# Swapping side chains on a minibinder for a MarR regulator

The target is a MarR-family DNA-binding transcriptional regulator from Actinomycetes.

Target sequence: MRDVDLDCLHLIVRNGPFSPSALAKAAGLPPATVTGVLDRLEKGGWIVRERDGADRRAIQVRIVPERGADVLRQFRGMITAVEDICGSYSPEQLEVIADFLRRTAEAGAGEAERLSR

Starting binder: PPPPRRRRRRAIQMFAVANEILAVIIEGAIVRQRAEEDEDPDEEEVERTLEKLREKRDKLLFLFFVLMSN

Folding the sequences together gives this model.
């Protein structure tokens, strides 16, 4: 999987579903490049192309739902453990911890963006 | 092997996504704890909020898995 493929998948996960043209605009990529990205992601089993139920002429790019369920099952133990740890803290303490984690996530996203240039 | 800059970028992306996942799980815990302390909670709004947080968590977990696998 190429860096451009991961970047597009990142957008689809966070902001999807997308039409191919909407993804091209959001990613700042030529349509031909996006076609190649989507072909590779679909061949890898990460996405599907589906017609929108409300507009049958529109094509929407979505994450494969079965992949999402499998991932959740793999991480259930970790999710439960973190929830148990939260029980040891007050809501006020948890707010501080969540704020710190959100800020470190933003800092990391910014550094990853810098490295992409 | 992939260039060191590319591996560093992916490692930083994984770190950032992991921290965001933890923040979202903690947000859910806050919502649940405050609803438990509330004498008259709006249970429908609480459940809608928790559902949105679970959806966000699951999307981020998927992204983490993709980064880990590639």
């Amino acid at each position: 999987m190429r860096d451009v493929d991961l970047d597009c998948l990142h957008l689809i996960v966070r902001n999807g579903p997308f039409s191919p043209s909407a993804l091209a605009k959001a990613a700042g990529l030529p349509p031909a490049t996006v076609t190649g990205v989507l072909d590779r992601l679909e061949k890898g089993g990460w996405i599907v192309r589906e017609r929108d139920g409300a507009d049958r002429r529109a094509i929407q790019v979505r994450i494969v739902p079965e992949r999402g369920a499998d991932v959740l099952r793999q991480f259930r133990g970790m999710i439960t453990a973190v929830e148990d740890i939260c029980g040891s803290y007050s809501p006020e303490q948890l707010e501080v911890i969540a704020d710190f984690l959100r800020r470190t996530a933003e800092a990391g996203a910014g550094e990853a963006e810098r490295l992409s240039r | 092997p992939p260039p060191p800059r590319r591996r560093r970028r992916r490692a930083i992306q994984m770190f950032a996504v992991a921290n965001e996942i933890l923040a979202v799980i903690i947000e859910g815990a806050i919502v649940r704890q405050r609803a438990e302390e509330d004498e008259d909670p709006d249970e429908e709004e609480v459940e809608r909020t928790l559902e949105k947080l679970r959806e966000k968590r699951d999307k981020l977990l998927f992204l983490f898995f993709v980064l880990m696998s590639n």

All structures and outcomes here are computed predictions, with no experiment behind them.

## The P91 edge and the target's N-terminus

Q33I+E37I+L63S leaves predicted affinity level with the starting design. Isoleucine 33 still rests against target P91 but cannot make the glutamine's hydrogen bond to the C86 backbone. Position 37 was hardly engaged, and serine 63 only grazes target H10, where leucine made contact. These losses appear affordable.

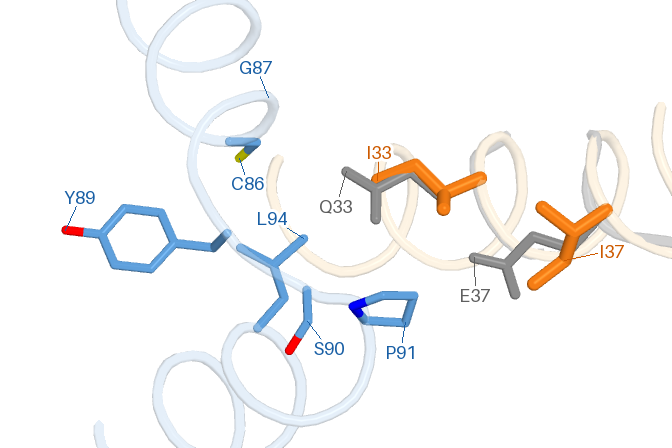
Q33I and E37I near target C86 and P91, with old side chains in gray, new ones in orange and target residues in blue. Here and below, any dashes link polar atoms that lie close in one sampled model; the text counts only contacts that most of the models share.

Carrying R10I+V66A+N70Q, the binder is predicted to attach more firmly. Position 10 gives up a salt bridge to target D3 and a hydrogen bond to the M1 backbone. Alanine 66 keeps target W46 but leaves M1 and L9, while glutamine 70 stays on M1. Binder L67 and S69 now reach target L6 and W46, so smaller side chains may let helix 2 settle better, though no swap can be credited alone. This becomes the running best, with all three swaps carried forward.

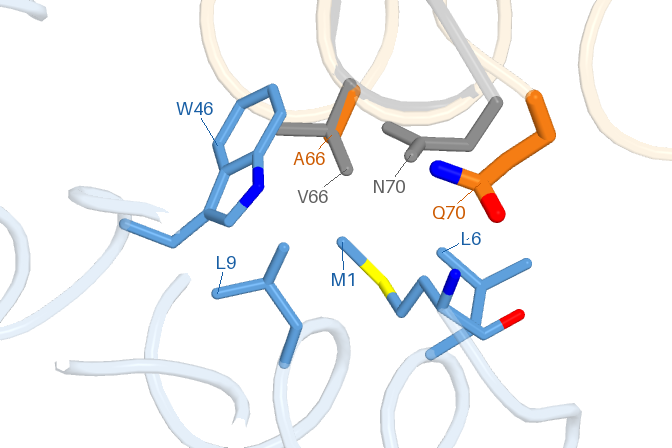
V66A and N70Q beside target M1, L6, L9 and W46.

## Along the target's C-terminal helix

Binding-wise, I12F+I26V+S69Q is unchanged in the model. Phenylalanine 12 trades target G108 for L115 while keeping E111 and A112. Valine 26, a carbon shorter than isoleucine, still reaches target C86, L94 and A98, and glutamine 69 stays on W46.

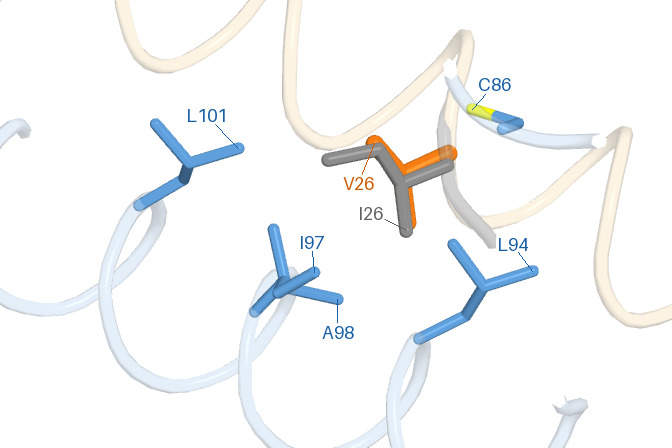
I26V among target C86, L94 and A98.

The R5S+R9K+I26V variant keeps its predicted affinity. Serine 5 lets go of target L115. Lysine 9 replaces arginine's salt bridge to target D7 and its contacts with A112, L115 and S116 with a hydrogen bond to S116. Valine 26 holds the same partners as isoleucine. The binder's N-terminal arginines look less important than their reach suggests.

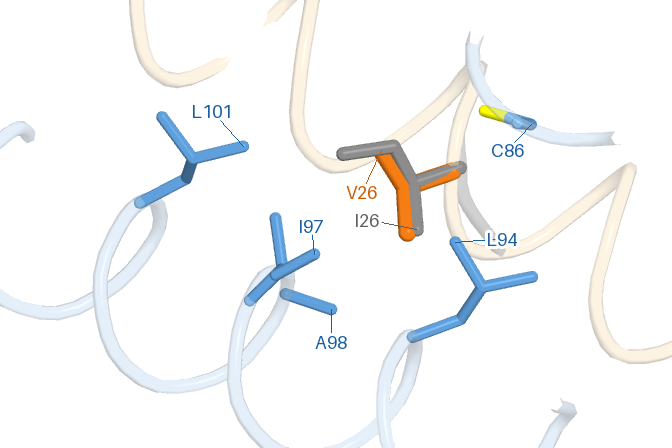
I26V with target C86, L94, A98 and L101.

With R5S+I12F+I26V, modelled binding is preserved. Serine 5 loses the hydrogen bond to the target's L115 backbone, phenylalanine 12 leans onto that leucine, and valine 26 keeps its hydrophobic seat. Recombining these swaps reveals no hidden benefit.

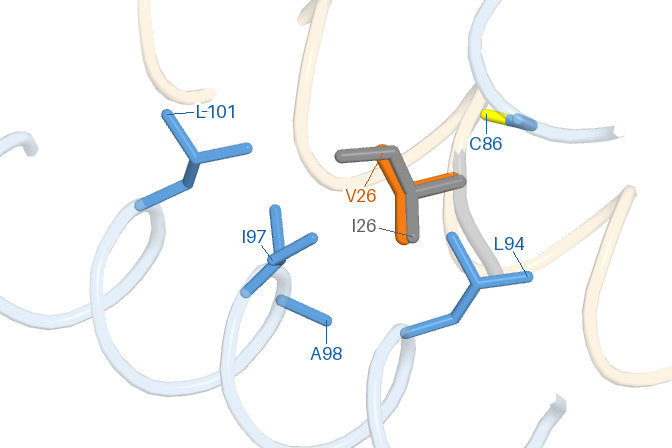
I26V facing target L94, I97 and A98.

## Around V82, P91 and R14

The computed consequence of L22A+Q33L+L63A is a loss of affinity. Alanine 22 no longer reaches target V82 and only brushes L101. Leucine 33 keeps target P91 but drops hydrogen bonds to the C86 and Y89 backbones, and alanine 63 meets H10 through a backbone hydrogen bond instead of side-chain packing. Since positions 33 and 63 tolerated similar losses earlier, the likeliest cause is the hydrophobic space vacated at 22.

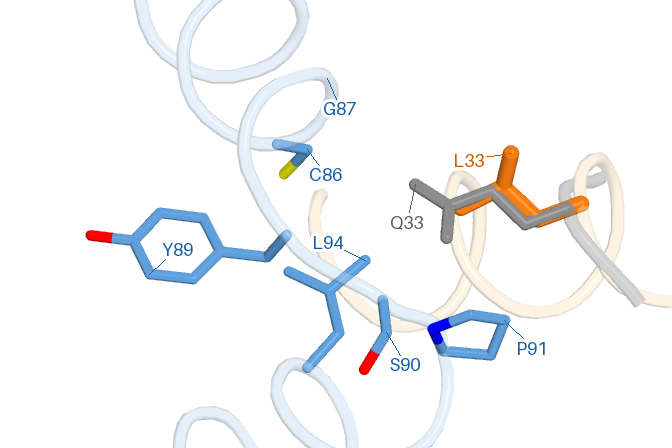
Q33L beside target C86, Y89 and P91.

For V17D+Q33F+Q70Y, the affinity prediction is flat. Valine 17 was barely involved, whereas aspartate forms a salt bridge with target R14 and a hydrogen bond to H10. Tyrosine 70 spreads from target M1 onto R2, D3 and L6, hydrogen bonding to D3. Phenylalanine 33 keeps P91 without the backbone bonds. The added contacts bring no net gain, perhaps because polar groups must shed water to make them.

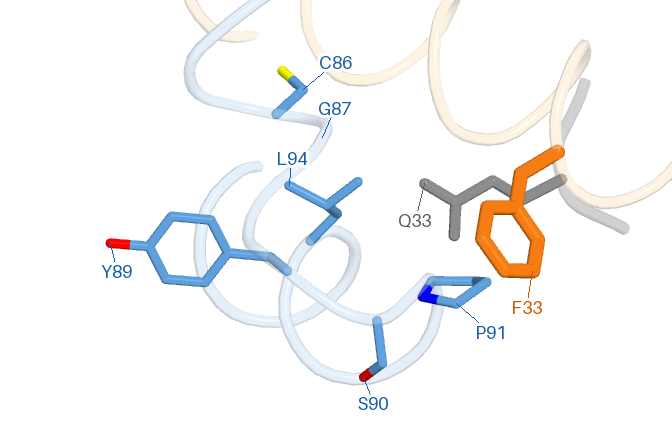
Q33F near target Y89, S90 and P91.

Carrying A16L+E20G+Q70F, the binder is expected to attach far less firmly. Leucine 16 faces target A105 and G108, as alanine did, and such small residues let helices approach closely, so its bulk may wedge them apart. Glycine 20 removes the salt bridge to target R14 and favors helix poorly. Either could explain the drop. Phenylalanine 70, which adds target L6 to M1, is less suspect because tyrosine was tolerated.

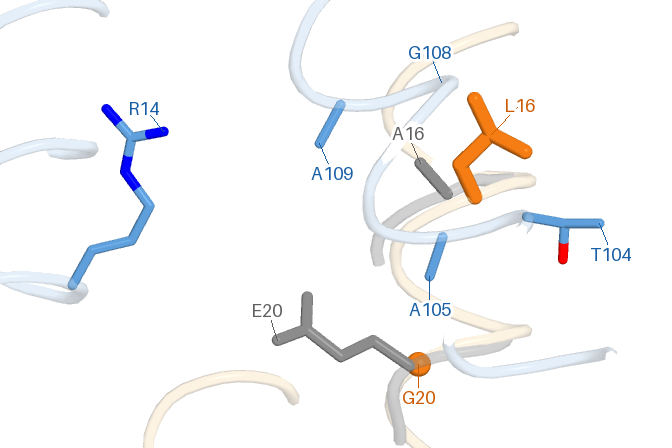
A16L and E20G opposite target R14, A105 and G108.

## From L115 to E95

In predicted binding, R9K+I12F+S69N is unchanged. Lysine 9 loses the salt bridge to target D7 but keeps A112 and L115 and hydrogen bonds to S116. Phenylalanine 12 again shifts toward L115. Asparagine 69 leaves target W46, suggesting that the serine's contact is dispensable.

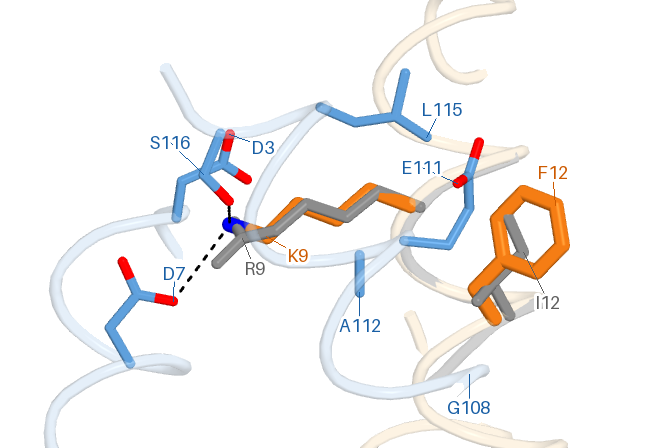
R9K and I12F with target D7, E111, A112, L115 and S116.

The I10L+Q13H+A16V variant retains its modelled affinity. Leucine 10, like isoleucine, only skims target L6, and histidine 13 adds target H10 to glutamine's contact with A112. Valine 16 fits against target A105 and G108, so if leucine was too large there, the limit lies somewhat above alanine.

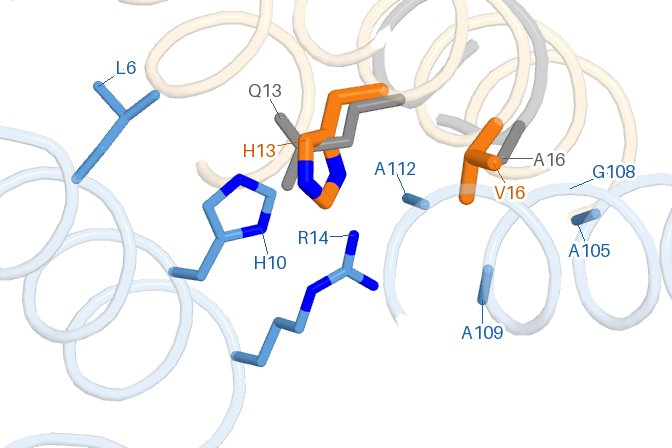
A16V and Q13H near target H10, A105, G108 and A112.

With R5I+A23V+D58M, predicted binding holds steady. Isoleucine 5 loses most of its hold on target L115. Valine 23 reaches target L101 and R102, which alanine only approached, and methionine 58 moves from L72 to I63 and G68. The extra hydrophobic surface yields no overall advantage.

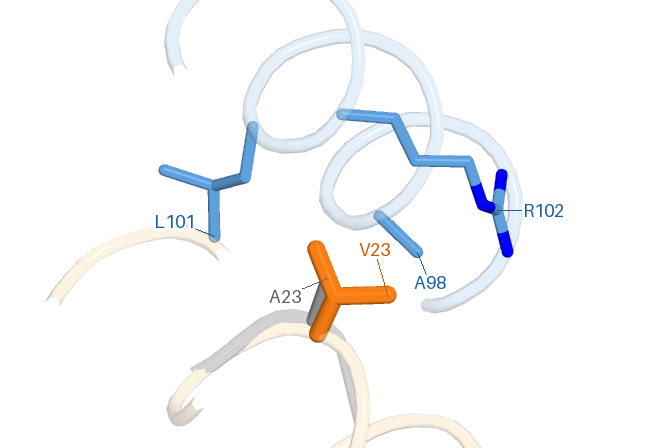
A23V against target A98, L101 and R102.

V17P+I30D+S69D means a predicted loss in complex formation. Isoleucine 30 lay against target L94 and E95; aspartate touches P91 and L94 but puts a negative charge near E95. Proline 17 makes no lasting contact and probably distorts helix 1, whose R5 and R9 lose contacts with target L115. Aspartate 69 stays on W46. Both repulsion and a bent helix are plausible causes.

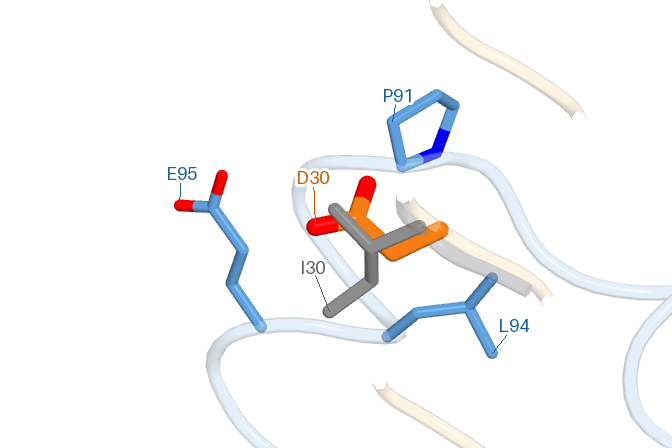
I30D beside target P91, L94 and E95.

## The W46 patch and the interface edges

For R9L+D58R+F62M, computed affinity comes out flat. Leucine 9 retains only target A112, and arginine 58 swings from L72 to P65. Methionine 62 loses phenylalanine's contacts with target V13 and G68 but keeps W46, I63 and R67, so a flexible hydrophobic chain seems able to replace the ring.

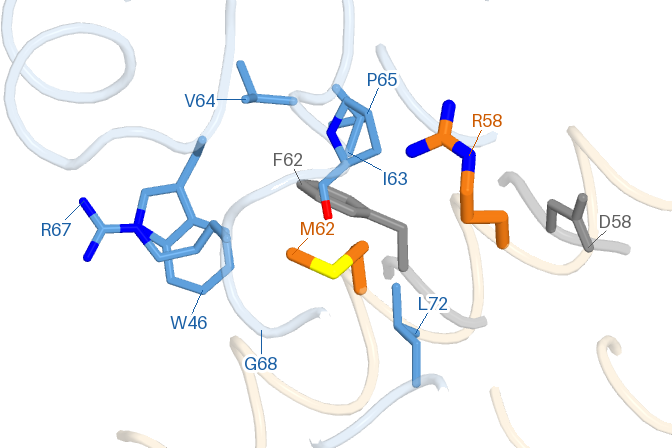
F62M and D58R near target W46, I63, P65, R67 and L72.

Carrying I30H+L63N+F64Q, the binder should attach less firmly, according to the model. Histidine 30 touches target L94 and hydrogen bonds to the P91 backbone but leaves E95. Asparagine 63 moves from target H10 to L6, and glutamine 64 replaces an aromatic partner for F75. The binder's E20 also loses its salt bridge to target R14. Each swap turns a hydrophobic side chain polar, which probably costs more than the new hydrogen bond repays.

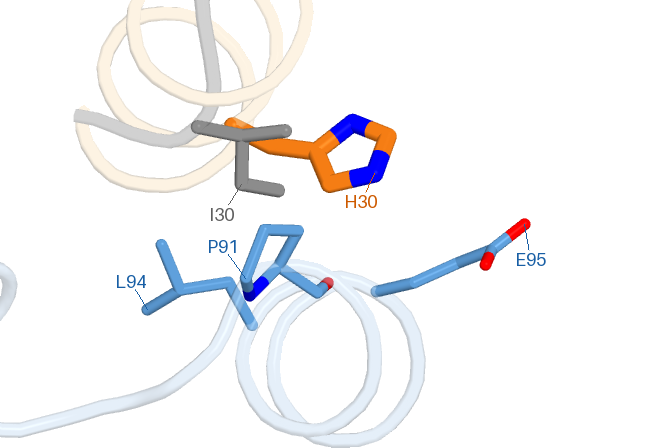
I30H with target P91, L94 and E95.

As for binding, R5S+R9K+A18G is predicted to be unchanged. Serine 5 releases target L115, while lysine 9 keeps the D7 salt bridge and hydrogen bonds to S116. Position 18 has no stable contact before or after. Glycine is tolerated here, hinting that helix flexibility alone does not explain the fall seen with E20G.

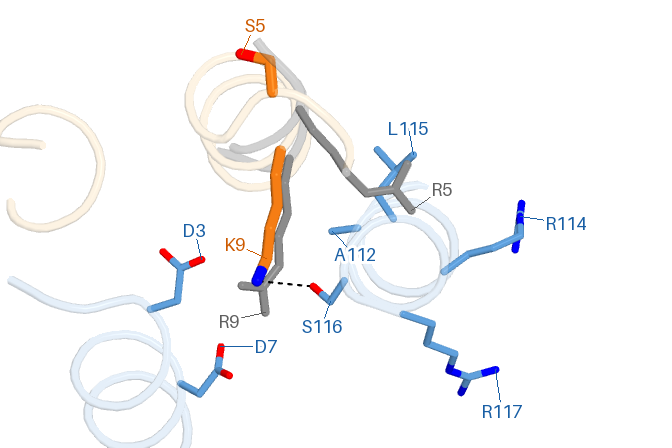
R9K and R5S near target D7, L115 and S116.

The R34K+R57Y+F65M variant loses predicted affinity. Lysine 34 keeps target P91 and the E95 salt bridge but misses arginine's bridge to E92. Tyrosine 57 stays on target I79 and removes a positive charge near R76, which ought to help. Methionine 65 keeps V71 but leaves W46, and binder F62 and S69 shed contacts too. Helix 2 may sit less well, but the contacts do not single out a cause.

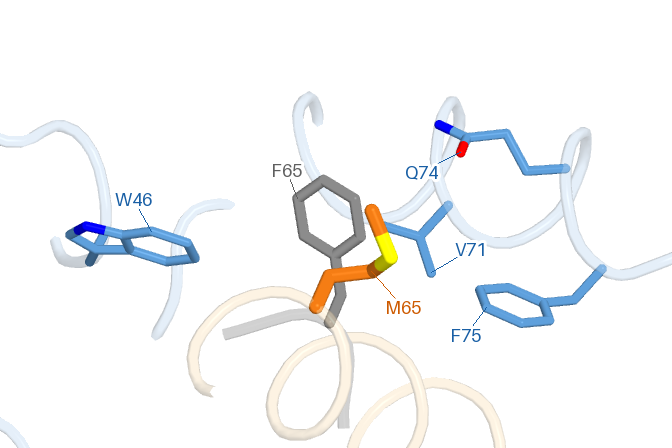
F65M among target W46, V71 and F75.

## Around C86, V71 and L101

With I26V+A29Q+F65D, predicted binding is enhanced. Valine 26 keeps its usual partners, and glutamine 29 extends alanine's contact with target C86 to E83. Aspartate 65 keeps target V71 and leaves W46, just as methionine did, so losing that aromatic contact need not be harmful. I26V has so far appeared only in neutral variants, which points toward A29Q, F65D or the combination, though the contacts explain little of the gain. All three swaps enter the new running best.

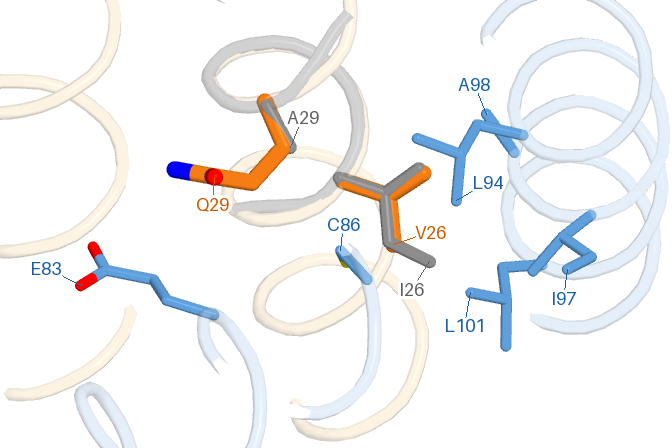
I26V and A29Q near target E83, C86, L94 and A98.

The modelled effect of F15M+L22H+F62W on the complex is a loss. Methionine 15 gives up a faint contact with target T104. Histidine 22 still lies between target V82 and L101, but brings a polar ring where leucine suited the hydrophobic surface. Tryptophan 62 keeps the same partners as methionine did and loses V13 and G68. That loss was tolerated before, so suspicion falls on H22, although tryptophan's bulk could contribute.

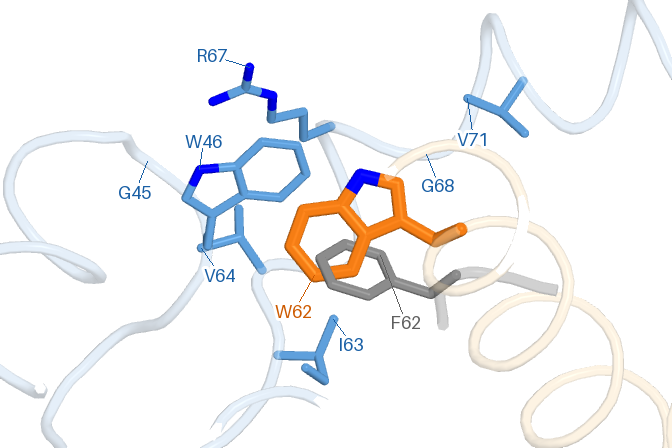
F62W beside target W46, I63 and R67.

## What the target wants

The best design overall carries R10I+I26V+A29Q+F65D+V66A+N70Q and is predicted to bind better than the start, with a confidently modelled interface.

Final binder: PPPPRRRRRIAIQMFAVANEILAVIVEGQIVRQRAEEDEDPDEEEVERTLEKLREKRDKLLFLFDALMSQ

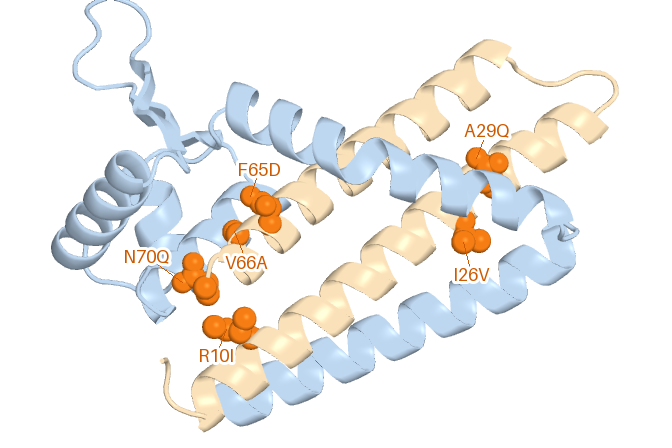
The final complex, with the target in pale blue, the binder in pale orange and side chains that differ from the start as orange spheres.

Because swaps came in groups, preferences at single positions are inferences. On binder helix 1, the predictions favor a hydrophobic stripe: leucine at 22 against target V82 and L101, valine or isoleucine at 26 against C86, L94 and A98, and isoleucine at 30 against L94 and E95. They favor alanine or valine at 16, opposite target A105 and G108, and glutamate at 20 to pair with R14. Glutamine suits 29, and arginine remains the safer choice at 34, near the target's E95.

On helix 2, they favor phenylalanine or methionine at 62 against target W46, I63 and R67, with phenylalanine retained at 64 against F75. Aspartate at 65 and alanine at 66 are both compatible with improved predicted binding. Binder positions 5, 9, 12 and 33 are permissive, and extra contacts at the edges seldom pay.

The predictions argue against shrinking position 22, making 22, 30 or 64 polar, putting leucine at 16 or tryptophan at 62, and introducing proline at 17 or glycine at 20.